# Mutational analysis of a minibinder against a putative bacterial esterase

The target is a putative esterase from bacteria, with the sequence: MTKRIIFIPGNSGGSPRDNWFPSVKKELEGFGLNVIAEEFPDNDLARASFWIPFLLNELQADENTLLVGHSSGAIAAMRFAEKYPLLGSVLVGAYYTDLNMEKEKLSGYFDSPWNWNNIRNNQQWITLFASQDDPWISIDEPRFIHKQLNCEYHEYTNQGHFGGDYEKLTFPELSLAIRRNLGMAL

The starting design is a 69-residue minibinder: RVIIYDDDDDDDPRRAGGPAALRGLGRLGARLLNFALDPSAPPDQVRRAAKYFRKRARKVLRHNPDLRR

Predicted structure:
Amino acid sequence: MTKRIIFIPGNSGGSPRDNWFPSVKKELEGFGLNVIAEEFPDNDLARASFWIPFLLNELQADENTLLVGHSSGAIAAMRFAEKYPLLGSVLVGAYYTDLNMEKEKLSGYFDSPWNWNNIRNNQQWITLFASQDDPWISIDEPRFIHKQLNCEYHEYTNQGHFGGDYEKLTFPELSLAIRRNLGMAL
Amino acid sequence: RVIIYDDDDDDDPRRAGGPAALRGLGRLGARLLNFALDPSAPPDQVRRAAKYFRKRARKVLRHNPDLRR
């Protein structure tokens, strides 16, 4: 079974052409990895009713798939892993509450409790990237997620939302984490 | 495995310089305005985002002095 990497952008018009996604794609493809950087439907609202079936049925994410999610994309990756097997996930700027924001409340990702055991048990590894100065997401959110998942955790002081709030054009620590967890030469 | 980065990003002119930095600040400002106009937006989160915007704007102005006029 061929390993596949799927990029999941954020809401508010997010695209796998944004920020560090192209640079990471180029790096990973240079190591022979298969990267799927497709545009997502409903990418303004990023609603679960569109994104979970898109991952499952159109992109055919499965136990040989790594999901790399930014913001809402990280939330989609966690909800997907709650129900379906994955190889692993990379979660960038993740949160687990609706942040008391109407757009998040209506997204469908927060309508039921989180089954953290399922998320952890349905994949081989999880890597989480968070920043203390994220303008939208309190650091308490990813710190809680890290405690629940007992995953590899990278915490910054100065990366903001990892793009969107500024142009973050590269992310070498993310590419390196993927290569290390896949057992590849560093 | 837990890794904590304690870097001072305020002194990196590549991140705060040029037309890309100005476009990034504009997008952040537009998102902040839309966020602040949402009647359900929590005031504490609006204040945090506004503080972050001011910090970003100051960094952009420091690395693009012609904009301070």
């Amino acid at each position: 079974m061929t390993k596949r990497i799927i990029f999941i952008p954020g809401n508010s018009g997010g695209s796998p052409r944004d920020n560090w996604f192209p640079s990471v794609k180029k790096e990973l493809e240079g190591f022979g990895l298969n990267v799927i950087a497709e545009e997502f439907p409903d990418n303004d609202l990023a609603r679960a009713s569109f994104w979970i079936p898109f991952l499952l049925n159109e992109l055919q994410a499965d136990e040989n798939t790594l999901l790399v999610g930014h913001s809402s994309g990280a939330i989609a990756a966690m909800r997907f892993a709650e129900k379906y097997p994955l190889l692993g996930s990379v979660l960038v700027g993740a949160y687990y509450t609706d942040l008391n924001m109407e757009k998040e409340k209506l997204s469908g990702y927060f309508d039921s409790p989180w089954n953290w055991n399922n998320i952890r048990n349905n994949q081989q590894w999880i890597t989480l990237f968070a920043s203390q100065d994220d303008p939208w997401i309190s650091i308490d959110e990813p710190r809680f997620i890290h405690k629940q998942l007992n995953c590899e955790y990278h915490e910054y002081t100065n990366q903001g939302h990892f793009g969107g709030d500024y142009e973050k054009l590269t992310f070498p620590e993310l590419s390196l984490a993927i290569r290390r967890n896949l057992g590849m030469a560093l | 495995r837990v890794i904590i980065y304690d870097d001072d990003d305020d002194d990196d002119p590549r991140r705060a310089g040029g037309p890309a930095a100005l476009r990034g600040l504009g997008r952040l400002g537009a998102r902040l305005l839309n966020f602040a106009l949402d009647p359900s937006a929590p005031p504490d989160q609006v204040r945090r985002a506004a503080k972050y915007f001011r910090k970003r704007a100051r960094k952009v102005l420091r690395h693009n002095p012609d904009l301070r006029r």

In the starting model, the binder's N-terminal strand pairs with the target strand around Tyr153 and Glu155. Its two helices lie against target loops bearing Met101, Pro135, Trp136 and Asp165. All structures and effects described here are computational predictions, untested by experiment.

Each round mutates the reference, the best design so far. Mutations always belong to the binder, and every residue named with a number above 69 belongs to the target.

## Round 1: p.Arg1Trp + p.Tyr5Phe

This pair is expected to hurt. In the reference, Arg1 rests on target Glu152 and Arg180, while Tyr5 hydrogen-bonds to His154 and lies against Tyr156 and Glu173. The variant cannot be placed with confidence, so neither the bulky indole nor the missing hydroxyl can be singled out.

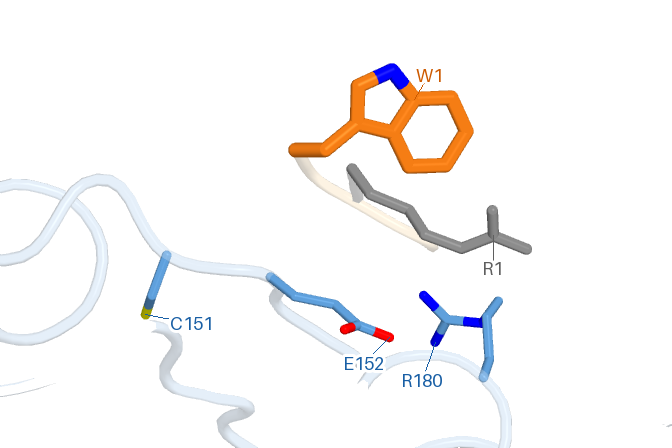
p.Arg1Trp near target Glu152 and Arg180, with the old side chain in gray, the new in orange and target residues in blue, as in all close-ups. The close-ups each come from a single predicted structure, whose polar contacts are dashed; the text goes by what most predictions agree on, which may be fewer bonds.

## Round 2: p.Tyr5Phe + p.Pro42Ile

Predicted affinity is much lower, and again no reliable pose emerges. Phe5 cannot hydrogen-bond through its side chain, and isoleucine may loosen the loop where Pro42 meets target Asn100. Phe5 is common to both rounds, which casts suspicion on it without isolating it.

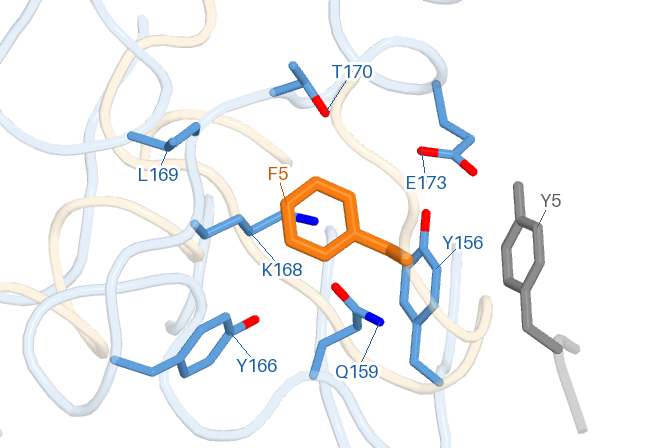
p.Tyr5Phe laid onto the earlier pose, near target Tyr156, Tyr166 and Glu173.

## Round 3: p.Arg1Met + p.Tyr5Arg

The combination is predicted to be neutral, and the reference stands. Met1 keeps the Glu152 contact and backbone bond to Tyr153 without placing a positive charge beside target Arg180. Arg5 preserves the His154 hydrogen bond and adds a salt bridge to Glu173. These apparent gains may be offset by Asp7 losing its backbone bond to Thr157.

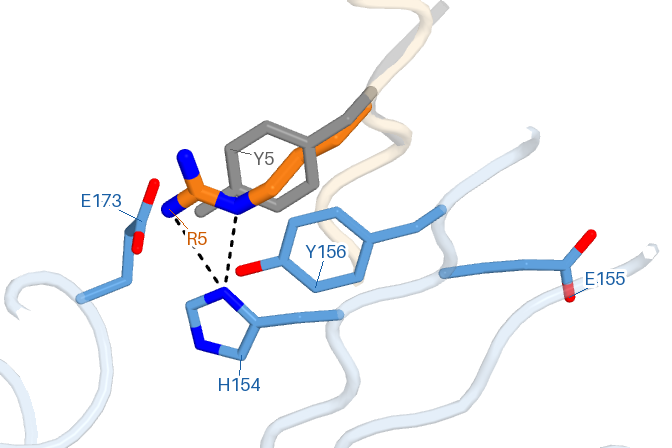
p.Tyr5Arg beside target His154, Tyr156 and Glu173.

## Round 4: p.Asp9Pro + p.Ser40Gln

The modelled interaction is essentially unchanged, and neither mutation is kept. Pro9 gives up the loop's contact with target Asn158, although Asp11 and Pro13 take over there. The longer Gln40 reaches Lys105 with a hydrogen bond, where serine only grazed Asn100 and Glu102.

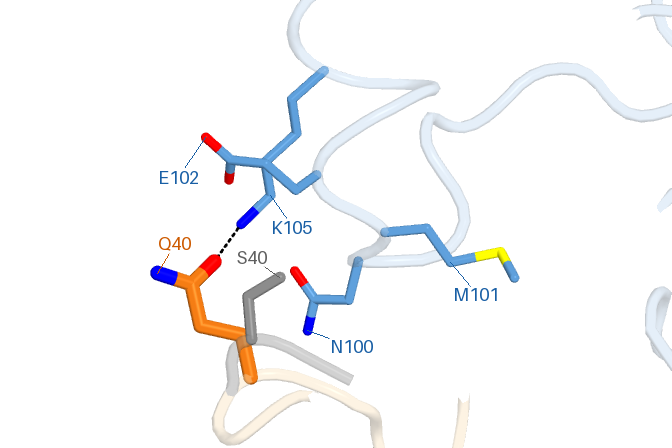
p.Ser40Gln near target Asn100, Glu102 and Lys105.

## Round 5: p.Val2Thr + p.Ala20Gly

This variant is a better predicted binder and becomes the reference. Local contacts do not explain why: Thr2, branched like valine, still lies on target Tyr153, and position 20 in the first helix remains marginal to Glu167. The benefit may be indirect, since binder Arg14 now forms a salt bridge with Asp133 and a hydrogen bond to the Asn158 backbone.

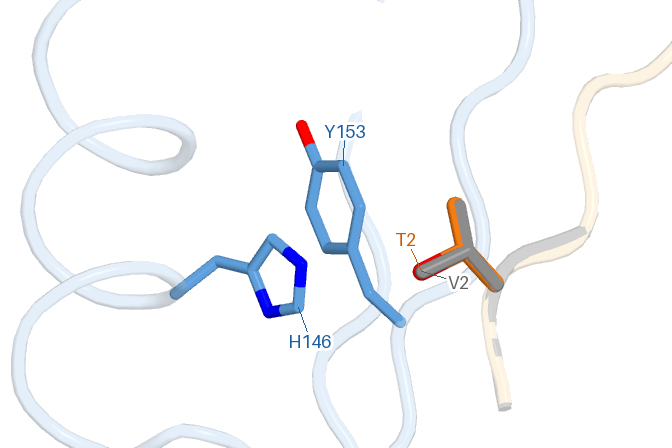
p.Val2Thr beside target His146 and Tyr153.

## Round 6: p.Arg23Thr + p.Leu28Tyr

These first-helix mutations are predicted to be deleterious. Thr23 loses the salt bridge to target Glu167. Leu28 lay against Trp136 and Asp165, whereas the larger tyrosine shifts toward Gly164 and Tyr166. Ala49 also leaves Pro135 and Trp136, suggesting a disturbed nonpolar patch that a new Leu32 contact with Trp136 does not repair.

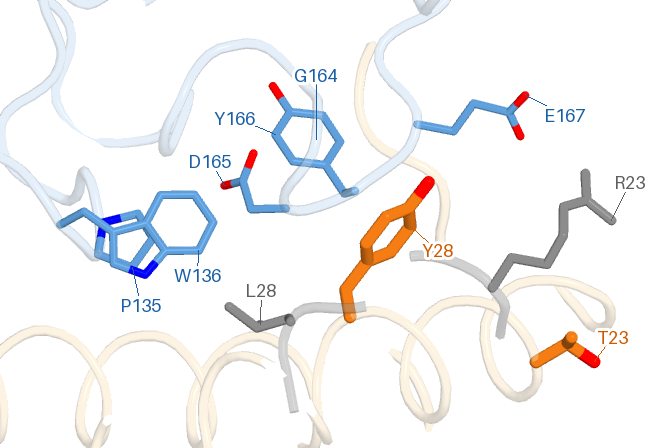
p.Arg23Thr + p.Leu28Tyr with target Trp136, Asp165, Tyr166 and Glu167.

## Round 7: p.Arg1Lys + p.Ala41Lys

Predicted affinity falls sharply, leaving no trustworthy pose. Lys1 retains the positive charge that sat near target Glu152 and Arg180, while Lys41 puts a long, charged chain where alanine just brushed Asn100. The latter is the more drastic change, but their effects cannot be separated.

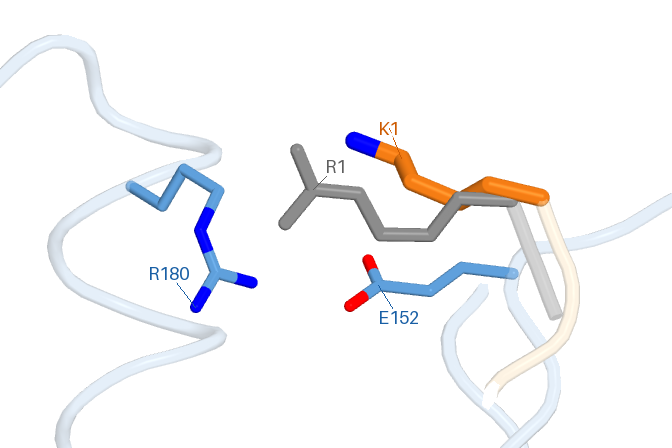
p.Arg1Lys near target Glu152 and Arg180.

## Round 8: p.Arg14Ile + p.Tyr52Ala

The pair is expected to hurt severely, and the binder's placement becomes uncertain. Isoleucine cannot reproduce Arg14's bonds to target Asp133 and Asn158. In the second helix, alanine removes the ring that covers Pro135 and Gly160 and the hydroxyl suited to bonding with Asp165. Either loss could matter.

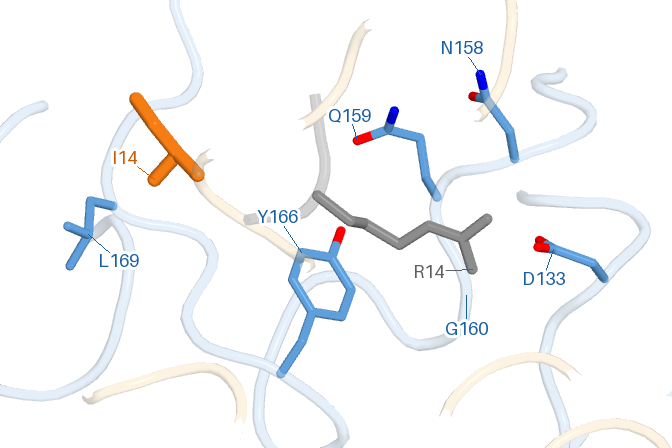
p.Arg14Ile laid onto the earlier pose, near target Asp133, Asn158 and Tyr166.

## Round 9: p.Ala41Val + p.Tyr52Asn

This is a far poorer predicted binder, also without a dependable pose. Asparagine can hydrogen-bond but lacks tyrosine's reach and broad surface against target Pro135. That fits a need for a large residue at 52, although the added bulk of Val41 near Asn100 could contribute.

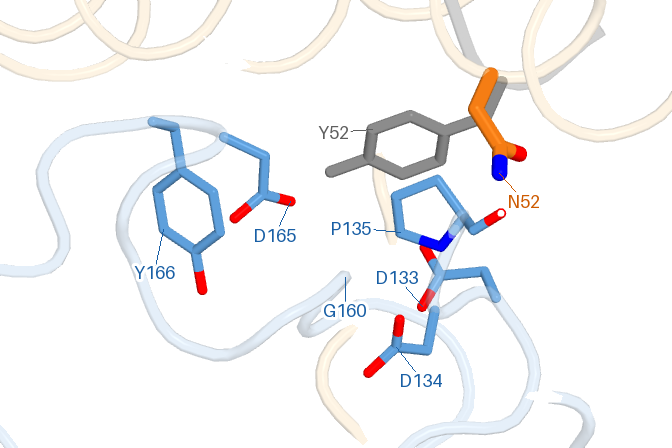
p.Tyr52Asn laid onto the earlier pose, near target Pro135, Gly160 and Asp165.

## Round 10: p.Asp38Glu + p.Arg48Met

The modelled interaction gets much weaker, and no pose is convincing. Methionine cannot donate the hydrogen bond that Arg48, in the second helix, makes to the backbone of target Asp134. Glu38 lengthens an acidic loop residue at the edge of Met101 and Glu102, possibly adding repulsion.

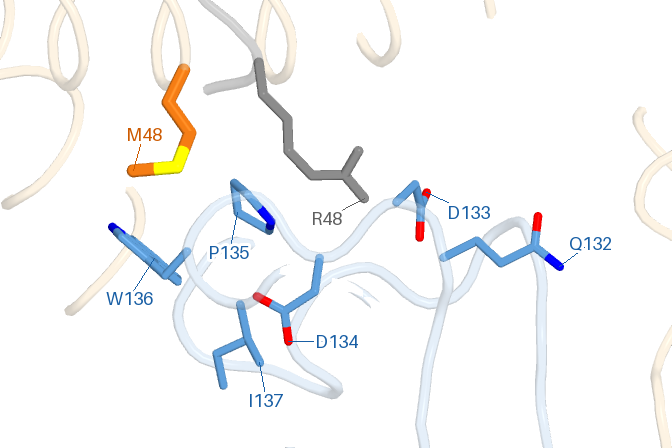
p.Arg48Met near target Asp134, Pro135 and Trp136.

## Round 11: p.Arg15Gln + p.Phe35Ala

Predicted affinity is higher, and both mutations enter the reference. Gln15 largely withdraws from target Leu169. Ala35, in the first helix, keeps Met101 but loses Trp136, while Ala41 comes to rest on Met101. Removing the rigid ring may let this region settle closer, though Gln15 could equally be responsible.

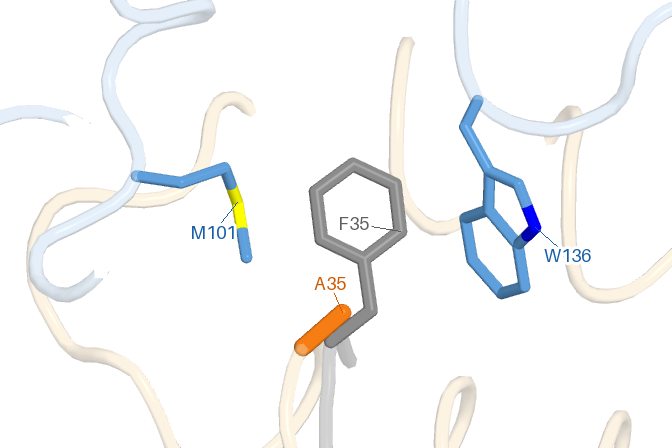
p.Phe35Ala beside target Met101 and Trp136.

## Round 12: p.Ile4Asn + p.Arg14Tyr

The result is a poorer predicted binder. Asn4 barely reaches target Glu155, against which isoleucine packed, and asparagine generally suits strands less well. Tyr14 finds no stable partner, forfeiting the Asp133 salt bridge and the Asn158 and Tyr166 contacts. As in round 8, an uncharged residue at 14 accompanies a decline.

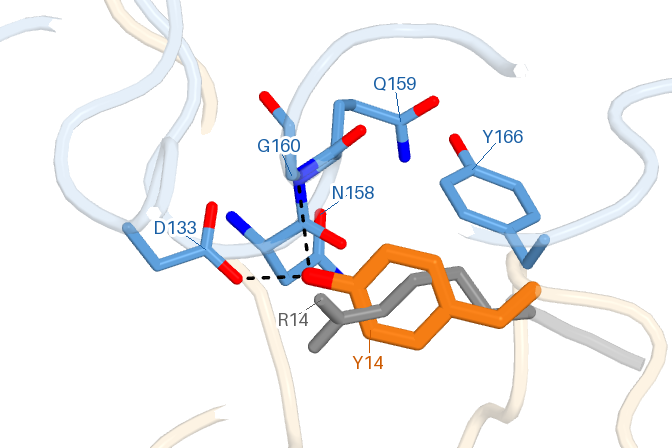
p.Arg14Tyr near target Asp133, Asn158 and Tyr166.

## Round 13: p.Tyr5Arg + p.Ala41Val

Together these are predicted to be strongly deleterious. Arg5 still bonds to target His154, though without the Glu173 salt bridge. Val41 loses Met101, and neighboring Asp38 and Ser40 lose their bonds to the Glu102 and Asn100 backbone. Since Arg5 was tolerated in round 3, valine is the likelier cause, although the background differs.

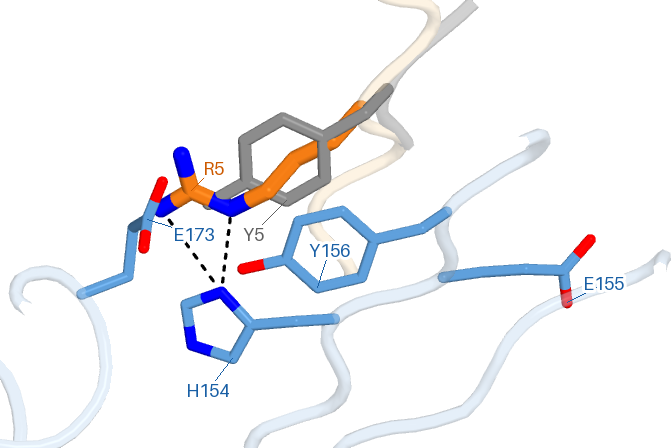
p.Tyr5Arg with target His154, Glu155, Tyr156 and Glu173.

## Round 14: p.Tyr5Trp + p.Ala49Ser

Predicted affinity drops steeply. Trp5 maintains the His154 hydrogen bond and strand pairing. Ser49, in the second helix, trades alanine's packing on target Trp136 for a bond to the Pro135 backbone, and Asp38 and Ser40 again lose their hydrogen bonds. A polar group may suit this patch poorly, but the larger ring at 5 could also shift the binder.

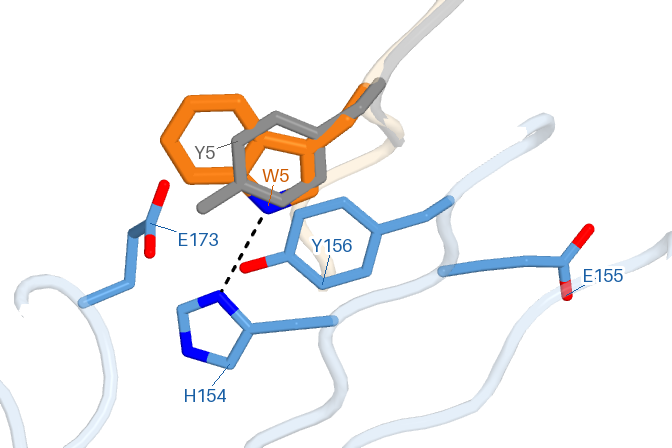
p.Tyr5Trp beside target His154, Tyr156 and Glu173.

## Round 15: p.Arg27Leu + p.Leu32Glu

These mutations are expected to hurt greatly. Both first-helix positions were peripheral, Arg27 near target Gly164 and Leu32 near Trp136, and neither replacement holds a contact. The binder appears to shift: Phe53 moves onto Pro135 and Trp136, while Arg14 loses its bonds to Asp133 and Asn158. A charge at 32 may disrupt nonpolar packing.

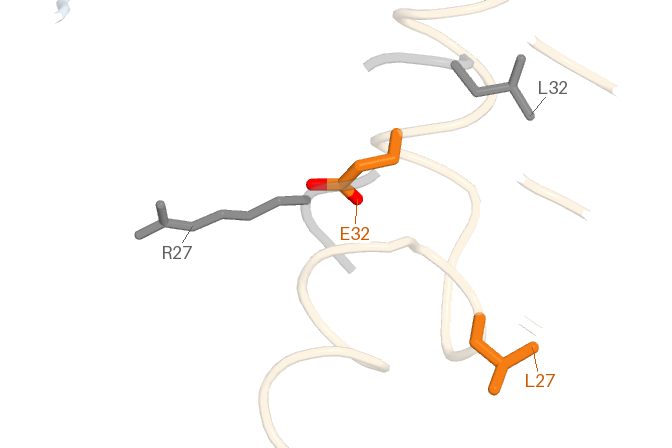
p.Arg27Leu + p.Leu32Glu with the old binder laid onto the new pose and no target residue close enough to draw.

## Round 16: p.Gly24Ala + p.Ala35Met

The modelled interaction gets stronger, making this the new reference. Ala24 adds a methyl group against target Tyr166 and probably steadies the first helix. Met35 spans Met101 and Trp136, restoring the contact phenylalanine made but with a flexible chain. Gln45 gains a bond to the Leu99 backbone. The improvement comes despite losing Arg23's salt bridge to Glu167 and Ala41's packing on Met101.

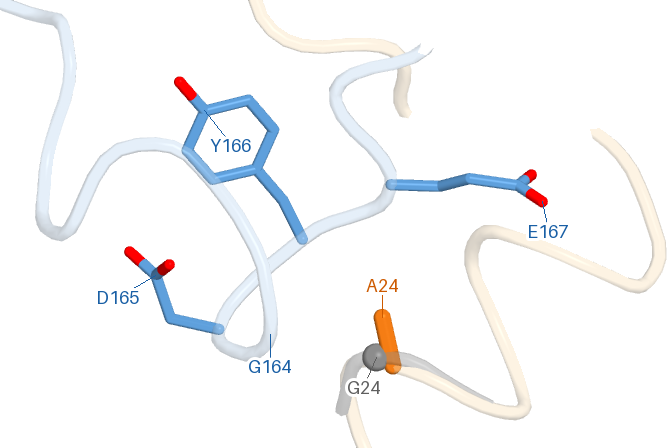
p.Gly24Ala beside target Gly164, Asp165 and Tyr166.

## Round 17: p.Ile4Asp + p.Gln15Trp

This pair lowers predicted affinity. Asp4 loses isoleucine's packing on target Glu155, plausibly through charge repulsion and poor strand propensity. Trp15 finds no lasting contact at an already marginal position. Binder Asp7, Asp11 and Pro13 also lose their contacts with Thr157 and Asn158.

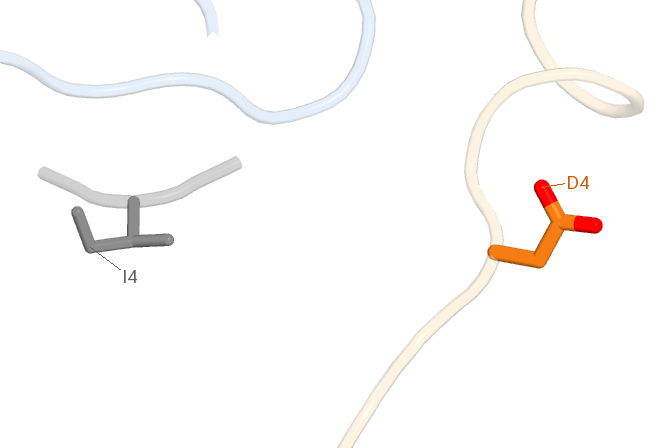
p.Ile4Asp with the old binder laid onto the new pose and no target residue close enough to draw.

## Round 18: p.Gln15Trp + p.Ala41Val

The variant is a poorer predicted binder and is set aside. Trp15 only skims target Asn158 and Tyr166, and Val41 remains marginal to Asn100. Asp11 and Pro13 again leave Asn158, suggesting that tryptophan perturbs their loop, although Val41 also recurs in weaker designs.

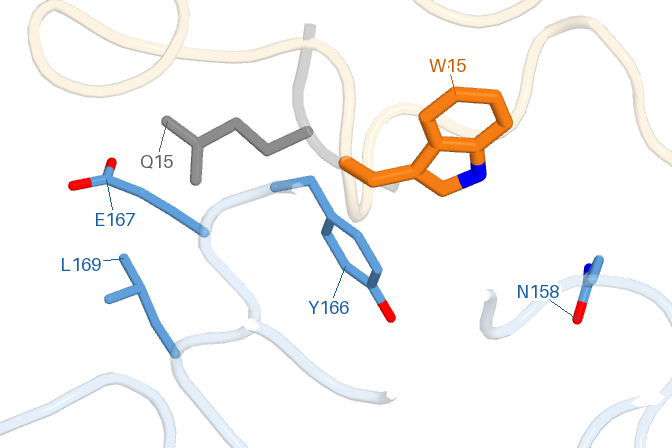
p.Gln15Trp near target Asn158, Tyr166 and Leu169.

## The resulting design

The best design is the reference from round 16, which differs from the start by p.Val2Thr + p.Arg15Gln + p.Ala20Gly + p.Gly24Ala + p.Phe35Met. It is a far better predicted binder, with a confidently modelled interface.

Its sequence is: RTIIYDDDDDDDPRQAGGPGALRALGRLGARLLNMALDPSAPPDQVRRAAKYFRKRARKVLRHNPDLRR

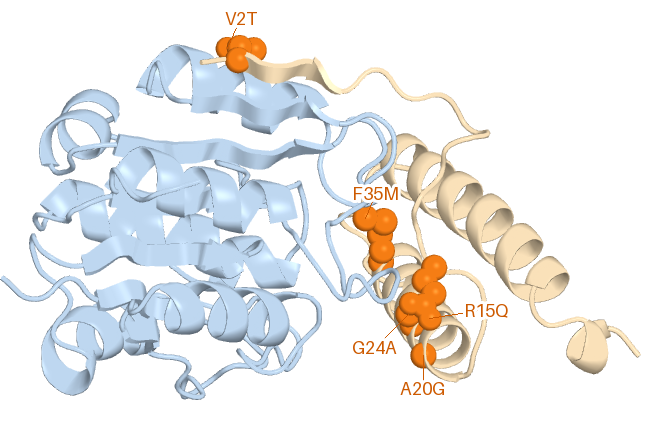
The whole final complex, with the target in pale blue, the binder in pale orange and side chains that differ from the start as orange spheres.

## What the target wants from a binder

Because every mutation was tried with a partner, these preferences are inferences. The predictions favor an N-terminal strand paired with target Tyr153 and Glu155, with isoleucine at 4 over asparagine or aspartate. Position 5 appears to need a hydrogen bond to His154, though that alone is insufficient: tyrosine serves, and arginine does so in only one of two combinations.

In the loops and helices, the predictions favor Arg14 against target Asp133 and Asn158, Arg48 reaching the Asp134 backbone, and Tyr52 covering Pro135 while bonding to Asp165. The patch around Trp136 and Met101 suits nonpolar side chains, namely Leu28, flexible Met35 and small Ala49, while Ala24 fits against Tyr166.

They disfavor enlarging Ala41, tryptophan at 15, and polar residues at 32 or 49. An added hydrogen bond or salt bridge does not by itself raise predicted affinity, and the favored designs are those that keep the strand, the Arg14 loop and the Trp136 patch engaged together.